# An antibody Fv against an acidic patch on a sugar epimerase

A surface crowded with carboxylates and exposed backbone is awkward to bind, because polar groups stripped of water need new partners. This site on dTDP-4-dehydrorhamnose 3,5-epimerase from Acidimicrobiia posed that problem for an antibody Fv. Every structure and binding effect described here was a computational prediction, not a measurement.

Target: MKATRSDAAGFAEVHEAYFSRVDPDAVRAWKRHSEMTVNVVVPVGHVRFVVAVDDETFQEFDLGPEHDYGRLTIEPGIWFGFKGGEEGGLVLNLANILHRPDEADGAELEHFDYIW

Starting Fv: VH: QVQLQQSDAELVKPGASVKISCKASGYTSTAYFIHWVKQKPEQGLEWIGYIRVLTGSTKYNEKFKGKATLTADKSSSTAYMQLNSLTSEDSAVYFCKMGNRPYWGQGTTLTVSS VL: DIVMTQSQKFMSTSLGNRVSVTCKASQNIFNPLAWFQQKPGQSPKTLIYSASRRFSGVPDRFTGSGSGTDFTLTINNVQSEDLAEYFCQQQLSSPRTFGGGTKLEIK

H: and L: mark the antibody's heavy and light chains, each numbered sequentially, and unprefixed residues belong to the target. Each mutant was compared with the template, the best design up to that point.

## The Asp55 loop and the adjoining strand

Changing H:phenylalanine 33 to leucine decreased predicted affinity. The CDR-H1 ring had rested against Asp55 and Asp113, whereas the leucine mutant could not be docked reliably. A flat ring probably spanned these loops better than a branched side chain.

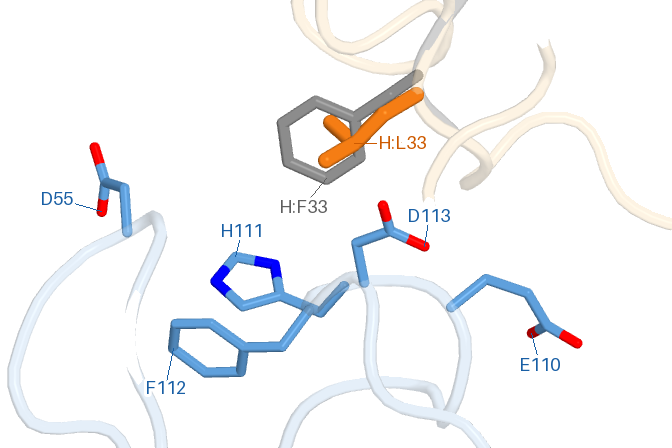
H:phenylalanine 33 to leucine near Asp55 and Asp113, with the old side chain gray, the new one orange and target residues blue. These views use one predicted model apiece and draw its polar contacts as dashes; the text follows the consensus of the predictions, so the two can differ.

The edit L:proline 32 to asparagine was predicted to be strongly beneficial, and this mutant became the template. Proline had made no steady contact, and asparagine only grazed Phe58. Elsewhere, however, hydrogen bonds appeared from L:Asn31 to Glu60 and from H:Arg101 to the Tyr114 backbone. Removing proline's constraint may have let CDR-L1 settle against the strand.

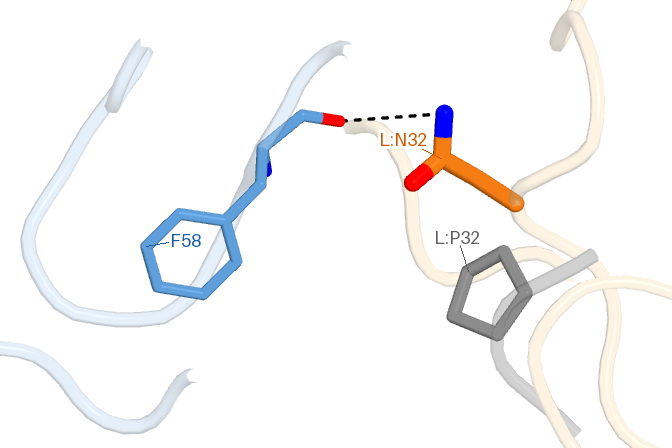
L:proline 32 to asparagine beside Phe58.

A mutant combining H:serine 29 to phenylalanine, H:alanine 31 to glutamate and L:asparagine 32 to phenylalanine was predicted to bind far worse. The two small heavy-chain residues had lain by Glu110 and the asparagine by Phe58, but now no dependable pose emerged. Added bulk or charge repulsion could have been responsible, and no single edit could be blamed.

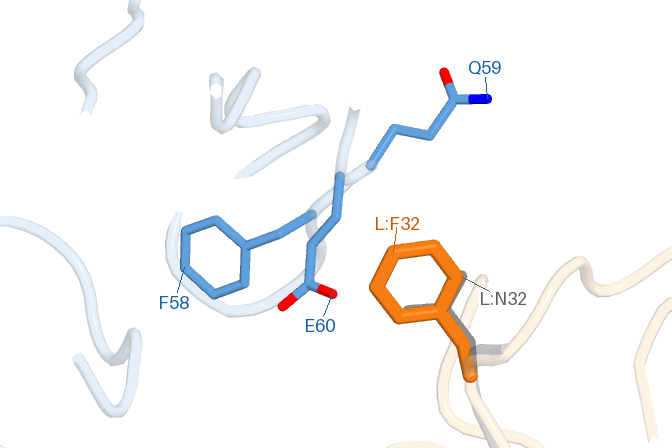
L:asparagine 32 to phenylalanine, laid onto the template's pose near Phe58, Gln59 and Glu60.

Predicted affinity decreased sharply with L:glutamine 91 to tyrosine. Glutamine had brushed Thr57, while tyrosine found no lasting partner. L:Arg96 gained a salt bridge to Glu56, but L:Arg53 lost its bridge to Glu60 and H:Arg101 its bond to the Tyr114 backbone, suggesting that the ring disturbed the wider interface.

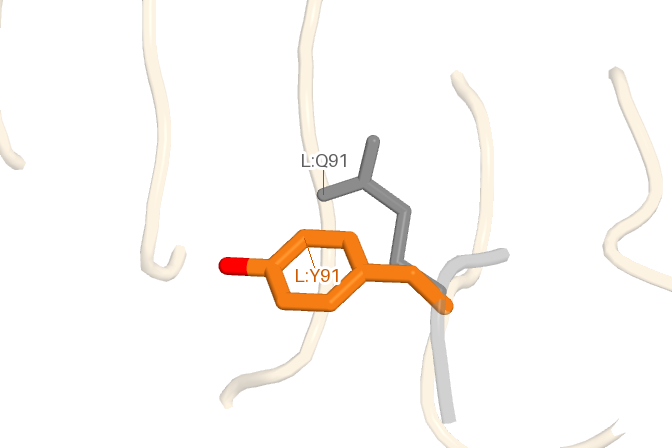
L:glutamine 91 to tyrosine, with no target residue near enough to draw.

## CDR-H3 and the loop around Asp113

Converting H:asparagine 100 to threonine was expected to hurt badly. Asparagine had hydrogen-bonded to the backbones of Glu56 and Asp113, while also lying against Asp113 and bonding to it through its own main chain. The mutant had no trustworthy pose, plausibly because a short, branched alcohol could not link both loops as the amide had.

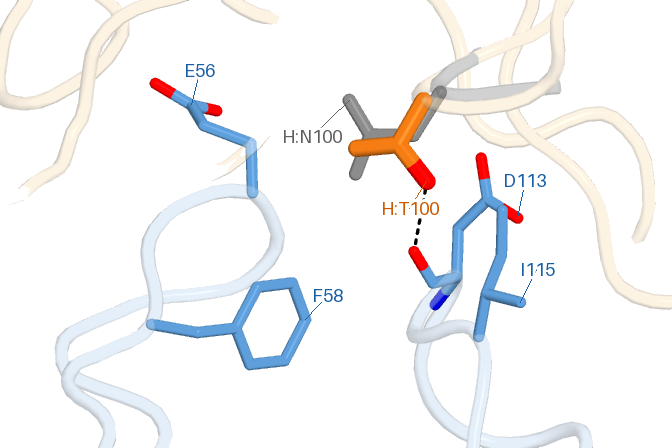
H:asparagine 100 to threonine among Glu56, Phe58, Asp113 and Ile115.

Pairing H:asparagine 100 to threonine with L:tyrosine 49 to serine was predicted to be severely deleterious. This removed both the amide and a framework ring that had leaned on Ile115, and placement was again uncertain. Since threonine alone had been so costly, the serine's effect could not be separated out.

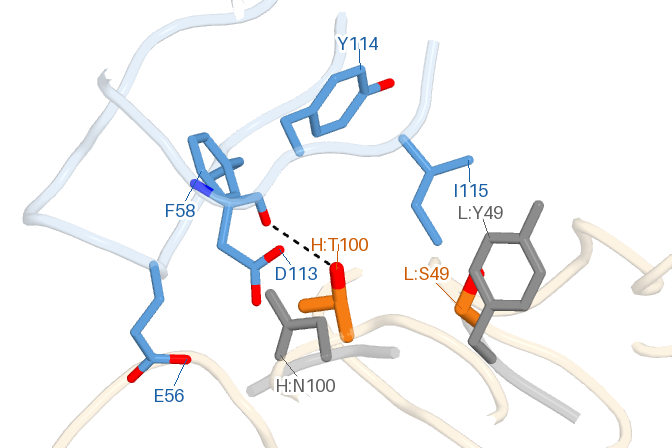
H:asparagine 100 to threonine and L:tyrosine 49 to serine, with Glu56, Asp113 and Ile115.

## The light chain around Glu60

With L:arginine 53 to lysine, the Fv was predicted to bind worse. Both side chains formed a salt bridge with Glu60 and sat near the like charge of Arg48. The contacts did not explain the loss, though it suggested that charge was not all that arginine supplied.

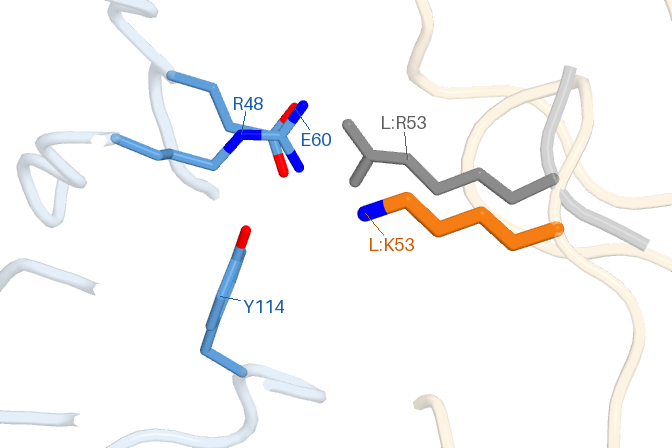
L:arginine 53 to lysine near Arg48, Glu60 and Tyr114.

Changing L:asparagine 31 to tyrosine greatly decreased predicted affinity. The hydrogen bond to Glu60 disappeared, and tyrosine made no stable contact in return. Its hydroxyl could donate such a bond in principle, but probably lay too far out.

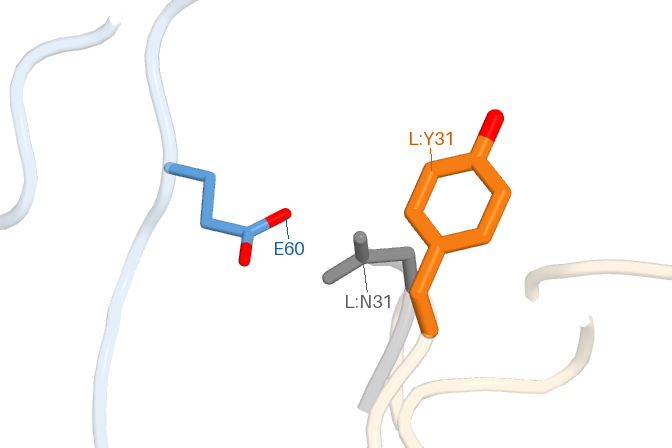
L:asparagine 31 to tyrosine beside Glu60.

## The heavy chain from Glu110 to Ile115

The edit H:phenylalanine 33 to tyrosine was expected to hurt considerably. The template's ring had nestled against Asp55, Glu56 and Asp113, and adding a hydroxyl left the complex without a convincing pose. There may have been no room for that oxygen, or no suitably placed partner.

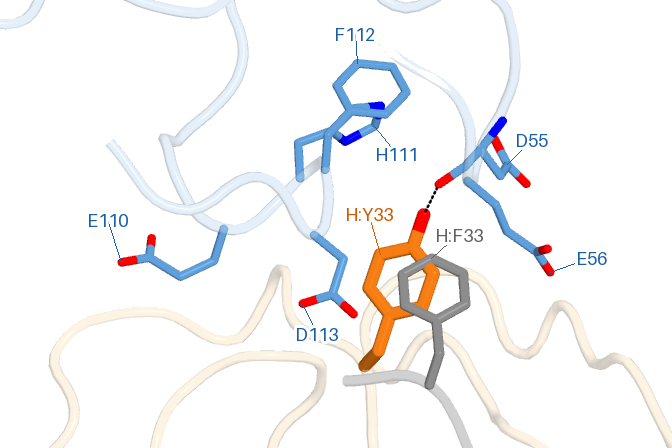
H:phenylalanine 33 to tyrosine among Asp55, Glu56 and Asp113.

Together, H:arginine 101 to lysine and L:glutamine 91 to tyrosine were predicted to be highly deleterious. Lysine kept the Asp113 salt bridge but gave up arginine's bond to the Tyr114 backbone and its contact with Ile115. The tyrosine skimmed Glu56 and Thr57, and L:Arg96 gained a bridge to Glu56. Because that tyrosine had already fared badly alone, the cost of lysine remained unclear.

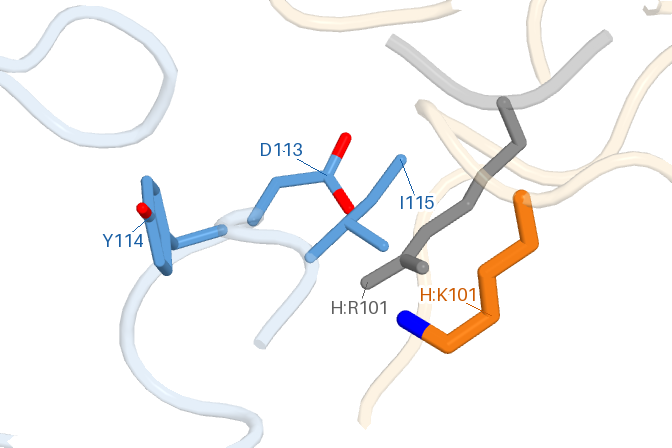
H:arginine 101 to lysine beside Asp113, Tyr114 and Ile115.

Predicted affinity decreased with H:alanine 31 to arginine. Like alanine, arginine lay against Glu110, and it formed no salt bridge. It may have paid to shed water and flexibility without gaining a charge partner.

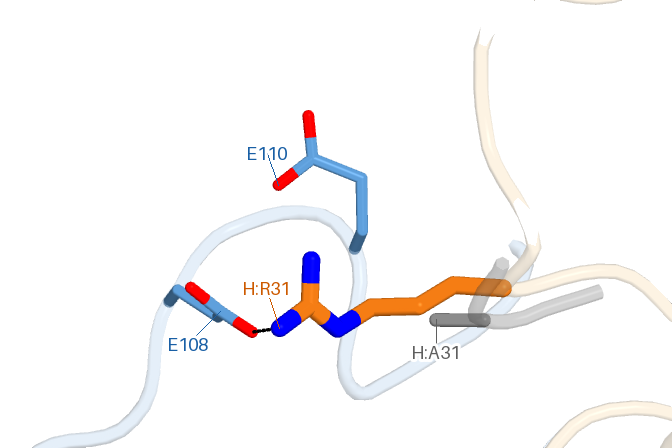
H:alanine 31 to arginine near Glu108 and Glu110.

## Around Glu56 and the rim

The mutant carrying H:serine 29 to glycine, H:tyrosine 50 to proline and L:arginine 96 to glutamine was predicted to bind much worse. Glycine lost serine's faint contact with Glu110, proline pressed on Glu56 where tyrosine had grazed it, and glutamine lost arginine's bond to the Glu56 backbone. The Fv shifted, bringing L:Arg53 near the like charge of Lys83. H:His35 came off Glu56, and the bonds from H:Asn100 to the Glu56 backbone and H:Arg101 to the Tyr114 backbone broke. Losing the arginine anchor was a plausible cause, but was not isolated.

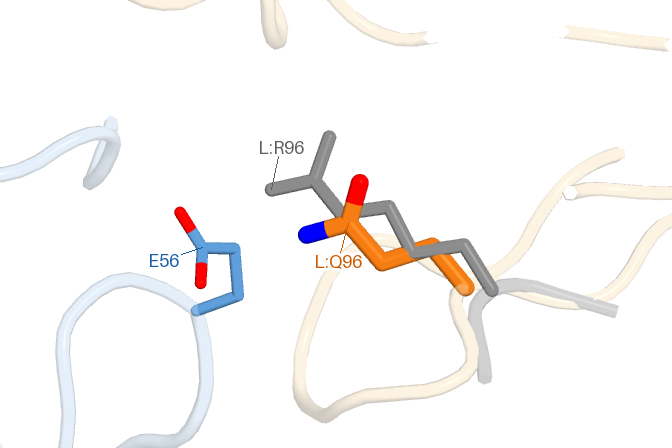
L:arginine 96 to glutamine near Glu56, with the old binder laid onto the new pose.

Combining L:phenylalanine 30 to asparagine with L:leucine 92 to phenylalanine increased predicted affinity, and both edits entered the template. Before and after, these positions made only glancing contact with Gln59 and Thr57, respectively. L:Arg96 gained a salt bridge to Glu56, but that bridge had also appeared in poorer mutants, so it was at best a partial explanation.

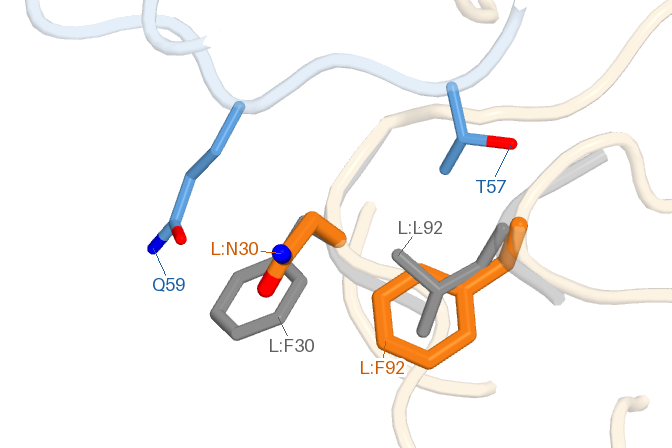
L:leucine 92 to phenylalanine and L:phenylalanine 30 to asparagine, with Thr57 and Gln59.

As a set, H:alanine 31 to aspartate, H:tyrosine 50 to phenylalanine and L:tyrosine 49 to phenylalanine were expected to help, and all were carried forward. The heavy-chain positions eased away from Glu110 and Glu56, respectively, while L:Phe49 stayed against Ile115. L:Arg53 gained hydrogen bonds to the backbones of Ile115 and Trp116, L:Arg96 traded its Glu56 salt bridge for a bond to that residue's backbone, and H:Lys59 lost a bridge to Asp54. The backbone bonds may have outweighed the lost ion pairs, though no one edit could be credited.

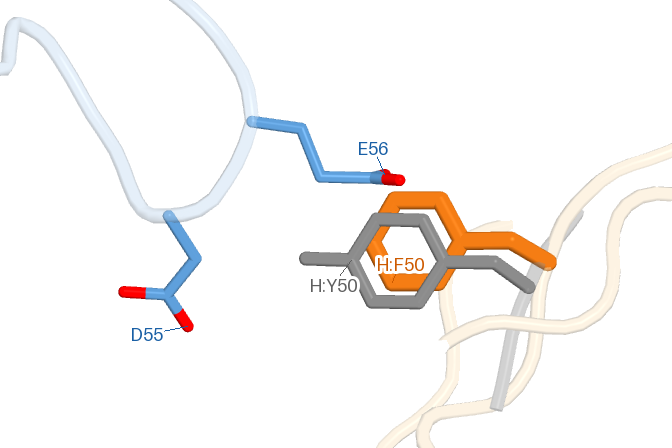
H:tyrosine 50 to phenylalanine near Asp55 and Glu56.

With H:phenylalanine 50 to proline, the mutant was predicted to bind better and became the template. Both residues merely brushed Glu56, so the contacts left the gain unexplained. It did suggest that proline was not the sole culprit in the earlier triple mutant, although the background differed.

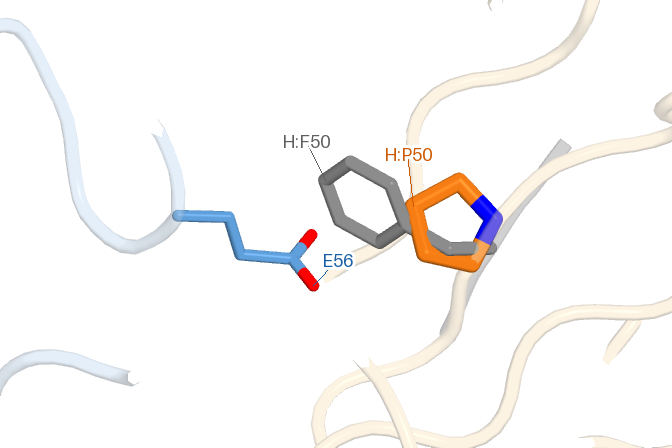
H:phenylalanine 50 to proline beside Glu56.

## The interface as a whole

That mutant was the best overall, with a confidently modelled interface and far higher predicted affinity than the start. It carried H:Asp31, H:Pro50, L:Asn30, L:Asn32, L:Phe49 and L:Phe92.

Final Fv: VH: QVQLQQSDAELVKPGASVKISCKASGYTSTDYFIHWVKQKPEQGLEWIGPIRVLTGSTKYNEKFKGKATLTADKSSSTAYMQLNSLTSEDSAVYFCKMGNRPYWGQGTTLTVSS VL: DIVMTQSQKFMSTSLGNRVSVTCKASQNINNNLAWFQQKPGQSPKTLIFSASRRFSGVPDRFTGSGSGTDFTLTINNVQSEDLAEYFCQQQFSSPRTFGGGTKLEIK

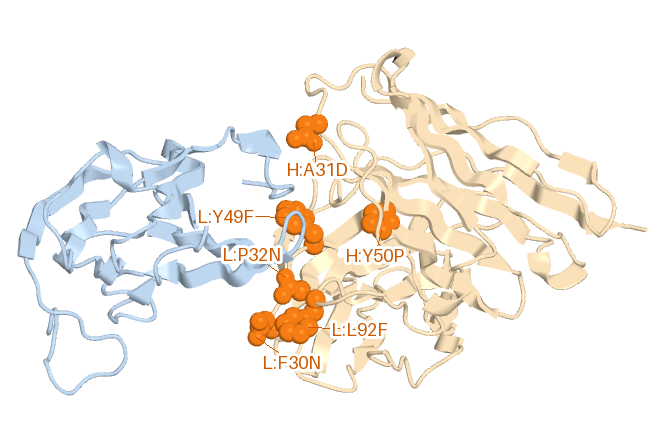
The final complex, with the target pale blue, the binder pale orange and side chains that differ from the start as orange spheres.

The predictions favored well-placed hydrogen-bond donors for both carboxylates and backbone. H:Asn100 linked Glu56 and Asp113, while L:Asn31 and L:Arg53 held Glu60. H:Arg101 at Asp113 and Tyr114 and L:Arg96 at Glu56 fitted this pattern, though neither was edited alone, as did the untested H:Arg52 at Asp55 and H:His35 at Glu56. For packing, the preferred design kept a plain aromatic ring at H:Phe33 and set L:Phe49 and L:Phe55 against Ile115.

The gains came mostly from editing positions with little direct contact, most clearly with L:Asn32 and H:Pro50. The predictions argued against tyrosine in place of L:Asn31 or L:Gln91, against arginine at H:31 despite the acidic surroundings, and against even conservative-looking replacements of H:Phe33, H:Asn100 and L:Arg53.